The target is CsoR, a copper-sensing transcriptional repressor from bacteria. The binder is a small protein of 71 residues with three helices, and the mutations below fall mostly on its first and third. Everything here, structures and binding effects alike, comes from computation; none of these proteins has been made or tested.

Target sequence: MLRPMMLSIYSFNMENMIPEHKKATMIALKKAASLLEKVTKMTEDEQYCVDIIQQVRAVQGLLSSAQSTLLKNHFSCCFKSALSTNNKKREEEMIGELMRIFNLSNKK

Starting binder sequence: SKKRMLRIISRFLRAQGASDREVRQTVRQAKQYAREQVGVDDDDEDEEVEEPIIDALIDFFYMIMLQLLNQ

The predicted pose of the binder on its target:
């Protein structure tokens, strides 16, 4: 008899709300990881510095895309949660979370 | 509802330091965007909440946040 191996209890952490957004984020992250491995090898092989820098910028673009997908998903979940409740205290909590998302995105 | 969504957006914008003029203009643009995405609903006395309108407003506000972050 197989043991239950998957105990997945998702609280209100929002990253599991929309499977399609999770899939898009994973694709971008996997592409960035693969390209970063390539860039590491280019550096080890002492390839032309400008070519390496251009690939580093491509990795940054993939990571930025993943970040944007995560931010949009979290943003959408917060608004839909606020609209689904008639509790004004809950609404204020969601507005605070939106401000936290914005501050995280502004941090350099 | 659409009215509640716009109120939440307005509060967020003011918390970020937007002037009343900036909030009104942003709300006006959001309403126009939602009308263009969903259809003709310029005066909605009986339409309380429609999912497509809410989704359009979320998309618009997210685009505004991206513009602010890229400055």

The starting design has no trustworthy modelled placement on CsoR, so what its side chains touch can't be said. It serves as the first template. Each candidate mutates the current template, and replaces it only if binding is predicted to improve. Try to answer each question before reading the result.

## Candidate 1

Two mutations fall on the binder's helix 1: R4Y trades a positive charge for an aromatic ring, and I8D trades a greasy side chain for a negative charge. The contacts of R4 and I8 are unknown. Is binding predicted to be better after R4Y and I8D, or not?

Result: Not. It is predicted to be worse, and the template stays as it was. The candidate has no dependable placement either, so no contacts explain the drop. The buried-type side chain lost at position 8 may be part of it.

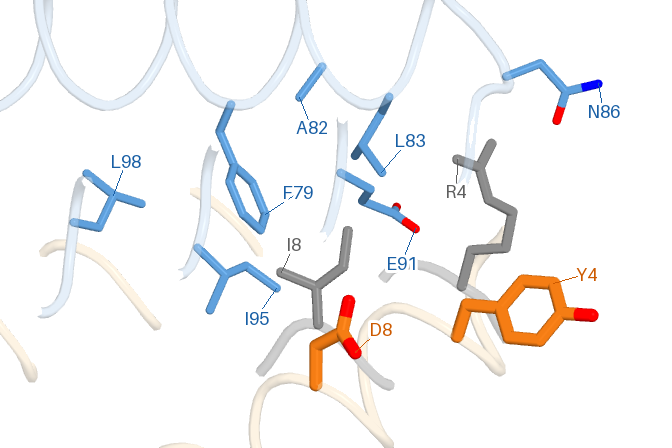
R4Y and I8D in close-up, with the old side chains gray, the new ones orange, and target residues including L83, E91 and I95 blue. Dashes in these pictures mark polar contacts in a single prediction; the text counts only contacts that most of the models share.

## Candidate 2

Three mutations sit on helix 3 of the binder: I58V trims a greasy side chain, Y62R replaces an aromatic ring with a positive charge, and L69M swaps one greasy side chain for a more flexible one. The old contacts are still unknown. Classify the effect of I58V, Y62R and L69M on predicted binding to the target as increased, decreased, or unchanged.

Result: Decreased, by prediction. The template stays. Again no reliable placement emerges, so the contacts can't say which mutation matters. The new charge at 62 is one plausible cost.

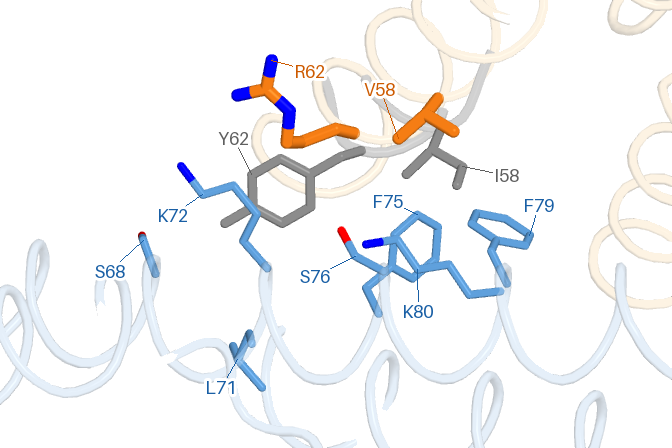
I58V and Y62R in close-up, with target residues including S68, L71, K72 and F75.

## Candidate 3

R11Y and F12Y put two tyrosines side by side on the binder's helix 1, while F61H on helix 3 exchanges a greasy ring for a more polar one. What the three original residues touch is not known. What is the expected affinity change for the R11Y, F12Y, F61H variant?

Result: A decrease is expected, and the template is kept. The pose remains uncertain, so the cause does too. All three mutations change charge or polarity, which may be unwelcome, but nothing here separates them.

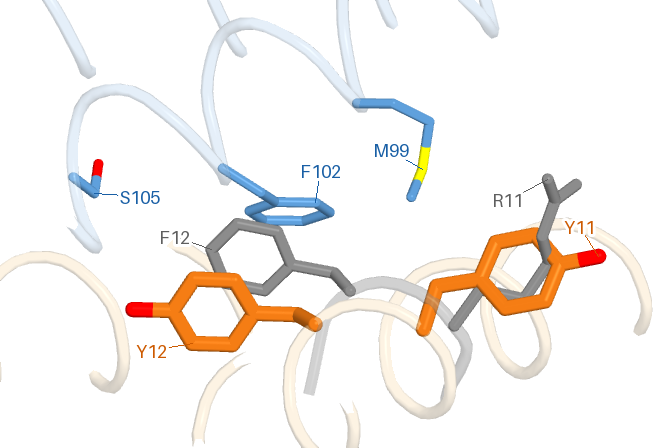
R11Y and F12Y in close-up, the old binder laid onto the new pose, with target residues M99, F102 and S105.

## Candidate 4

S1N alters the loop at the binder's start. On helix 1, F12S shrinks a large aromatic side chain to a small polar one, and Q16Y does roughly the reverse. No earlier contacts can be listed. Is binding predicted to be better after S1N, F12S and Q16Y, or not?

Result: Not better; the prediction is about the same, and the template stays. Losing the ring at 12 might look costly, but without a settled placement there may be no established contact to lose.

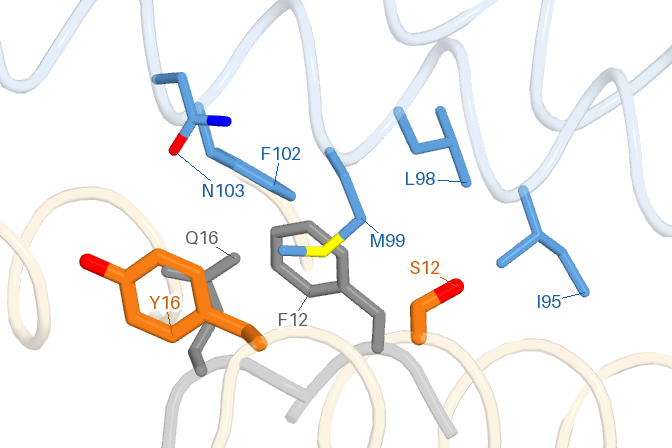
F12S and Q16Y in close-up, with target residues including L98, M99 and F102.

## Candidate 5

M5K brings a positive charge to helix 1 of the binder in place of a greasy side chain. F12L, on the same helix, and F61M, on helix 3, each replace an aromatic ring with a flexible greasy chain. The old contacts remain unknown. Classify the effect of M5K, F12L and F61M on predicted binding as increased, decreased, or unchanged.

Result: Decreased, according to the model, so the template stays. With no firm placement, the contacts give no explanation. The charge at position 5 is the sharpest chemical change and a reasonable suspect.

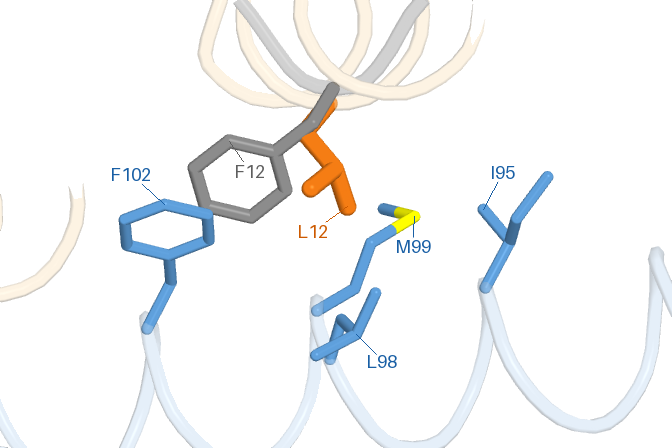
F12L in close-up, with target residues I95, L98, M99 and F102.

## Candidate 6

Both mutations are on the binder's helix 3. D55Y replaces a negative charge with an aromatic ring, and L69A cuts a greasy side chain down to a stub. Neither original residue has a known partner. What is the expected affinity change for the D55Y, L69A variant?

Result: None to speak of is predicted. The template stays. The placement is still unreliable, and the contacts leave this result unexplained.

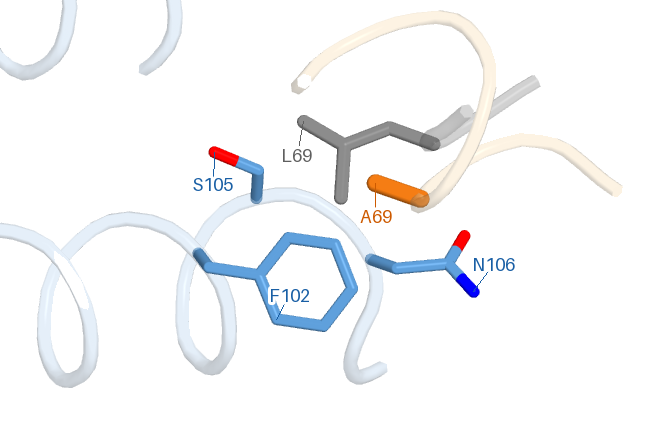
L69A in close-up, with target residues F102, S105 and N106.

## Candidate 7

R4M and Q16I turn two polar positions on helix 1 greasy, and L69M puts a flexible greasy side chain near the end of helix 3. The old contacts are unknown, as before. Is binding predicted to be better after R4M, Q16I and L69M, or not?

Result: Better, yes, and by a large margin in the prediction. The candidate becomes the new template, carrying M4, I16 and M69 forward. It also has a placement that can be read: M4 meets the target's L83, N86 and E91; I16 sits against M99 and F102; M69 touches L71 and S105. Extra greasy surface is the likely reason, though the three mutations can't be told apart. L69M also appeared in candidate 2, which did not improve.

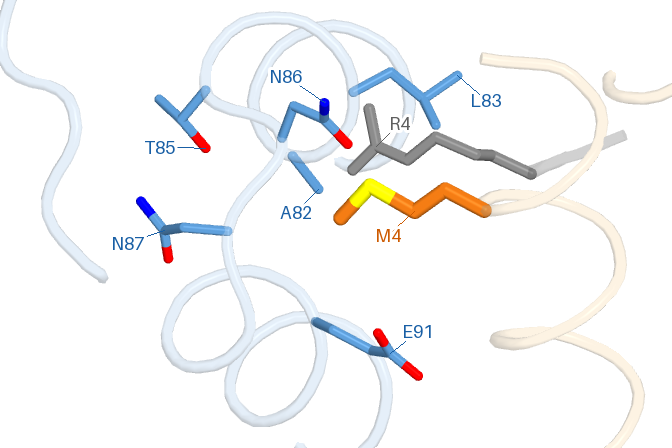
R4M in close-up, with target residues including L83, N86 and E91.

## Candidate 8

In the template, R11 on helix 1 forms salt bridges with the target's E91 and E92 and lies against I95. Y62 on helix 3 hydrogen-bonds to the backbone of S68 and touches L71, K72 and F75. R11K keeps the positive charge; Y62H brings a smaller, more polar ring. Classify the effect of R11K and Y62H on predicted binding as increased, decreased, or unchanged.

Result: Unchanged, or nearly so, by prediction, and the template stays. K11 keeps E91 and I95 but loses E92. H62 keeps its earlier contacts and adds a hydrogen bond to S68. Elsewhere, D59 gains a salt bridge with K72, while F61 loses F75. These gains and losses may roughly cancel.

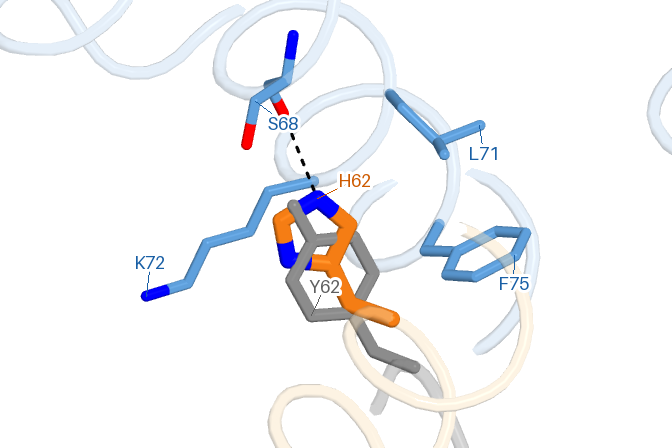
Y62H in close-up, with target residues S68, L71, K72 and F75.

## Candidate 9

Two helix 3 residues of the binder change to leucine. In the template, I58 rests on the target's F79 and K80, and F61 on F75. I58L keeps the size but moves the branch point; F61L gives up an aromatic ring. What is the expected affinity change for the I58L, F61L variant?

Result: An increase is predicted, a plain one, and L58 and L61 are carried forward in the new template. L58 now touches K80 and L83, and L61 touches both F75 and L98. Leucine may fit between these greasy neighbors more easily, but the pair was tested together.

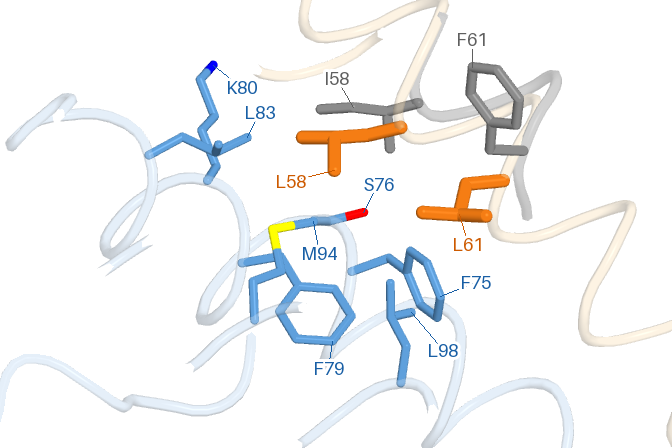
I58L and F61L in close-up, with target residues including F75, F79, L83 and L98.

## Candidate 10

M5 on the binder's helix 1 touches the target's L83 and M94. On helix 3, Y62 touches L71, K72 and F75, and L66 touches S68. The mutations are M5L, Y62V, which removes a ring and its hydroxyl, and L66M, which lengthens a greasy side chain. Is binding predicted to be better after M5L, Y62V and L66M, or not?

Result: Better, yes, by a plain margin in the prediction. This is the new template, with L5, V62 and M66 carried forward. L5 keeps only L83, while V62 keeps its partners and adds S68. M66 now reaches S64, Q67, S68 and L71. That longer reach may help, though the credit can't be assigned to one mutation.

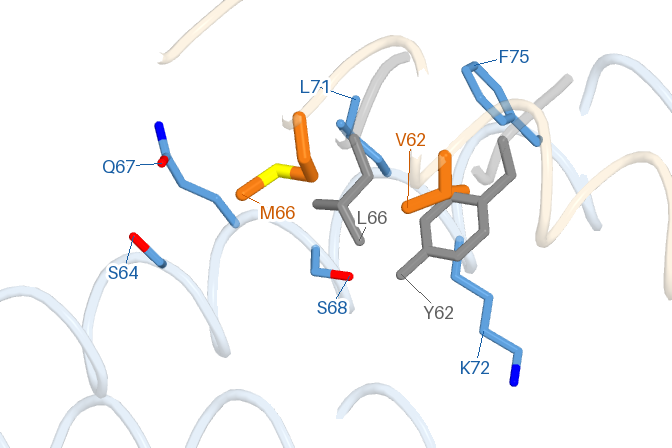
Y62V and L66M in close-up, with target residues including S64, Q67, S68 and L71.

## Candidate 11

M4, on helix 1, touches the target's L83, N86, R90 and E91. On helix 3, L58 touches F75 and F79, and M65 touches F75, L98, I101 and F102. M4Q makes position 4 polar, while L58Y and M65F bring in aromatic rings. Classify the effect of M4Q, L58Y and M65F on predicted binding as increased, decreased, or unchanged.

Result: Decreased, by prediction; the template stays. Q4 keeps only L83. Y58 actually touches more residues, adding K72, S76 and L83, and F65 keeps all of M65's partners. The polar, less engaged side chain at 4 is a likely contributor.

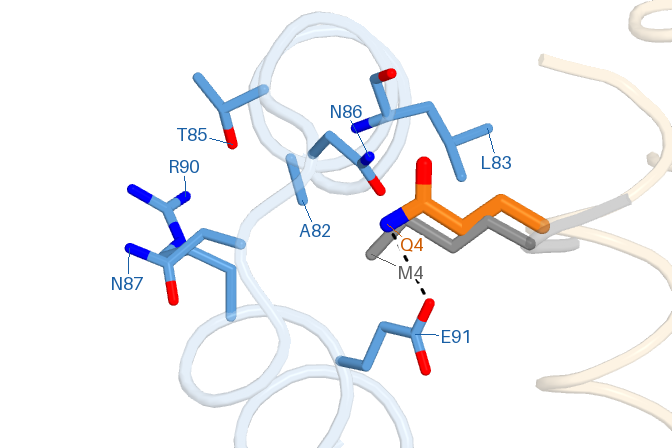
M4Q in close-up, with target residues including L83, N86, R90 and E91.

## Candidate 12

On helix 1, R11 has its salt bridges with the target's E91 and E92 and its contact with I95, and F12 lies against L98, M99 and F102. On helix 3, D55 forms a salt bridge with K80. R11M and D55F remove these charges, and F12Y adds a hydroxyl to the ring. What is the expected affinity change for the R11M, F12Y, D55F variant?

Result: A large decrease is predicted, and the template stays. The model no longer places the binder dependably, so there are no new contacts to list. Losing charges that pair with opposite charges on the target is a likely reason.

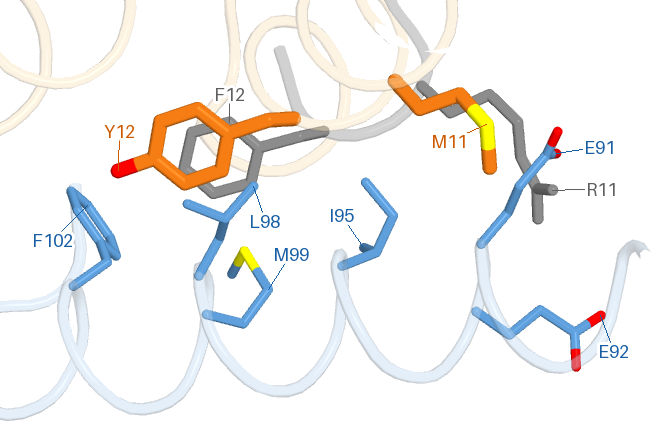
R11M and F12Y in close-up, with target residues including E91, E92, M99 and F102.

## Candidate 13

A34 on helix 2 and P52 on helix 3 have no steady contact with the target; M69, near the end of helix 3, touches S105. The mutations are A34V, P52E and M69L. Is binding predicted to be better after A34V, P52E and M69L, or not?

Result: Not better; about unchanged in the prediction, so the template stays. V34 and E52 still make no steady contact, and L69 touches I101 and L104 instead of S105. One greasy side chain replacing another at 69 probably changes little.

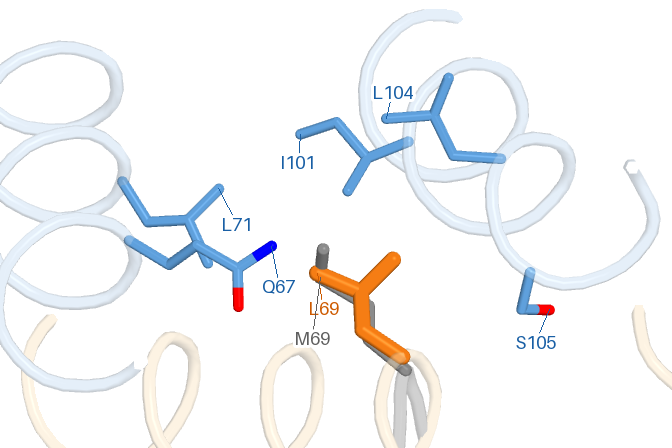
M69L in close-up, with target residues including I101, L104 and S105.

## Candidate 14

Two neighbors on helix 3 change. M65 touches the target's F75, L98, I101 and F102, and M66 touches S64, Q67, S68 and L71. M65I and M66L replace both with shorter, branched greasy side chains. Classify the effect of M65I and M66L on predicted binding as increased, decreased, or unchanged.

Result: Decreased, and heavily, by prediction. The template stays. I65 keeps only F75, and L66 loses S64. Shorter side chains probably can't span the same surface, with the greater loss of contact at 65.

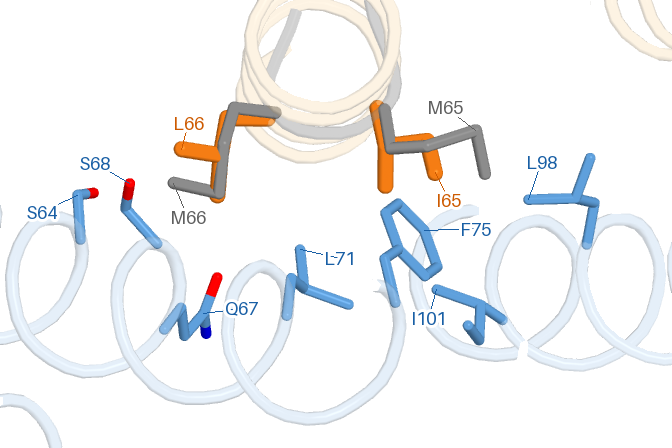
M65I and M66L in close-up, with target residues including S64, F75, L98 and I101.

## Candidate 15

R7 on helix 1 touches the target's E91 and forms a salt bridge with it. On helix 3, L58 touches F75 and F79, and L61 touches F75, F79 and L98. R7E reverses a charge, L58Y adds a polar-tipped ring, and L61K puts a charge where a greasy side chain was. What is the expected affinity change for the R7E, L58Y, L61K variant?

Result: A large decrease is expected, and the template is kept. No reliable placement survives, so the new contacts are unknown. A negative charge brought toward E91, and a lysine among greasy residues, are both likely burdens.

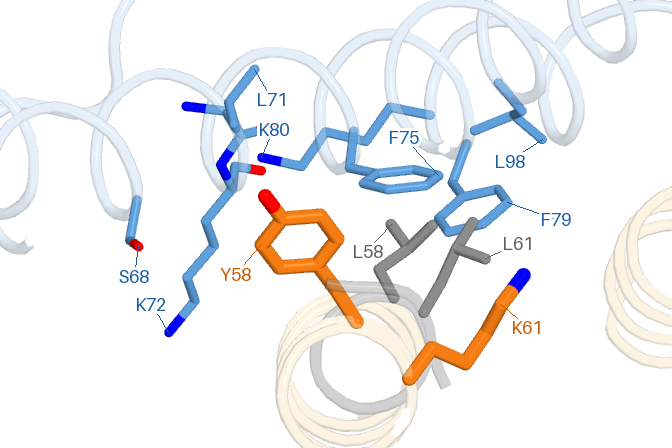
L58Y and L61K in close-up, with target residues including F75, F79 and L98.

## Candidate 16

On helix 1, L5 touches the target's L83, and I8 touches E91, M94 and I95. On helix 3, L61 touches F75, F79 and L98. L5I is a subtle change of shape, I8E introduces a negative charge, and L61F restores the starting design's ring. Is binding predicted to be better after L5I, I8E and L61F, or not?

Result: Not. It is predicted to be far worse, and the template stays. The placement is lost along with its contacts. Setting a glutamate beside E91 likely causes repulsion, though the other two mutations may contribute.

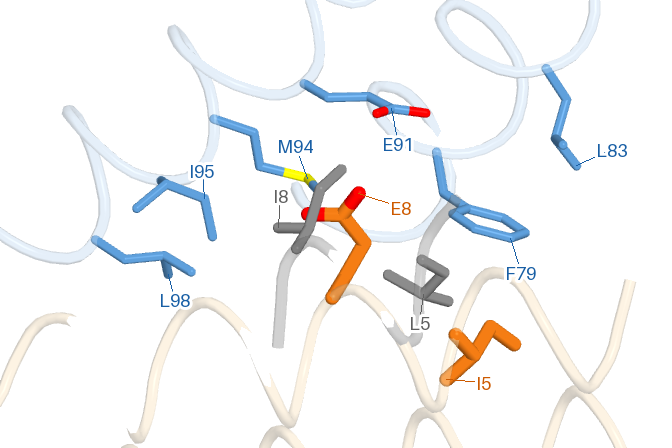
L5I and I8E in close-up, with target residues including L83, E91, M94 and I95.

## Candidate 17

On helix 1, R11 pairs with the target's E91 and E92 and touches I95, and F12 touches L98, M99 and F102. On helix 3, M65 touches F75, L98, I101 and F102. The mutations are R11K, F12L and M65Q. Classify the effect of R11K, F12L and M65Q on predicted binding as increased, decreased, or unchanged.

Result: Decreased, by a large margin in the prediction; the template stays. K11 loses E92, and L12 loses F102. Q65 loses I101 and F102, though it gains a hydrogen bond to the backbone of L98. A polar side chain in this greasy patch is a likely problem, but the remaining contacts don't fully explain so large a drop.

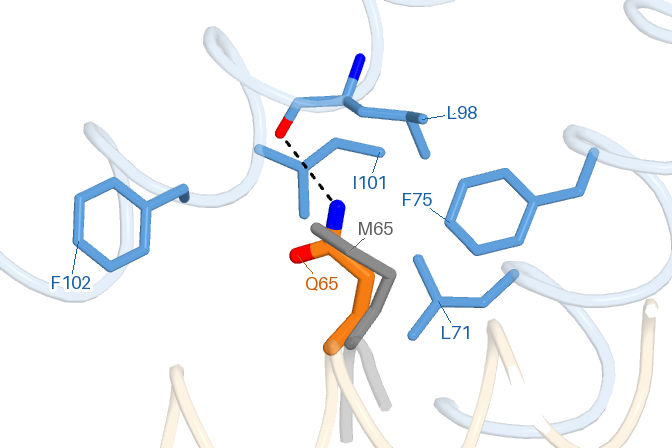
M65Q in close-up, with target residues including F75, L98, I101 and F102.

## The best design and what this target wants

The best design is candidate 10, predicted to bind far better than the start. It differs by R4M, M5L, Q16I, I58L, F61L, Y62V, L66M and L69M.

Final binder sequence: SKKMLLRIISRFLRAIGASDREVRQTVRQAKQYAREQVGVDDDDEDEEVEEPIIDALLDFLVMIMMQLMNQ

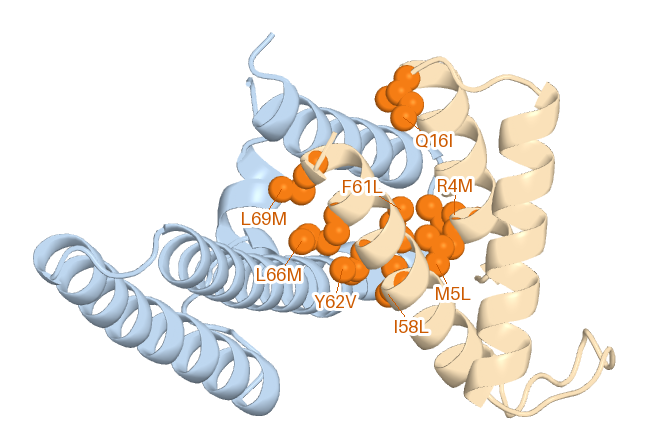
The whole final complex, with the target pale blue, the binder pale orange, and the side chains that differ from the start shown as orange spheres.

The predictions favor a binder that lays two helices, its first and third, on CsoR. The core is greasy. L58, L61 and M65 gather around the target's F75, F79 and L98, while F12 and I16 cover M99 and F102. Leucine is favored at 58 and 61, and methionine at 65, where phenylalanine, isoleucine and glutamine all came in losing combinations. Methionine also looks useful at 66, where it reaches S64 to L71, and at 4, beside L83 and N86. Position 62 favors valine, and position 69 tolerates leucine.

Around that core, charge should be complementary. R7 and R11 face E91 and E92, while E51, D55 and D59 face K80 and K72. Lysine at 11 seems acceptable in one pairing, but methionine there came with a large loss.

What to avoid follows: negative charge at 7 or 8, near E91, and polar or charged side chains at 4, 61 and 65. Most mutations were tried in groups, so these are leanings rather than isolated effects, and only an experiment can show whether the design binds.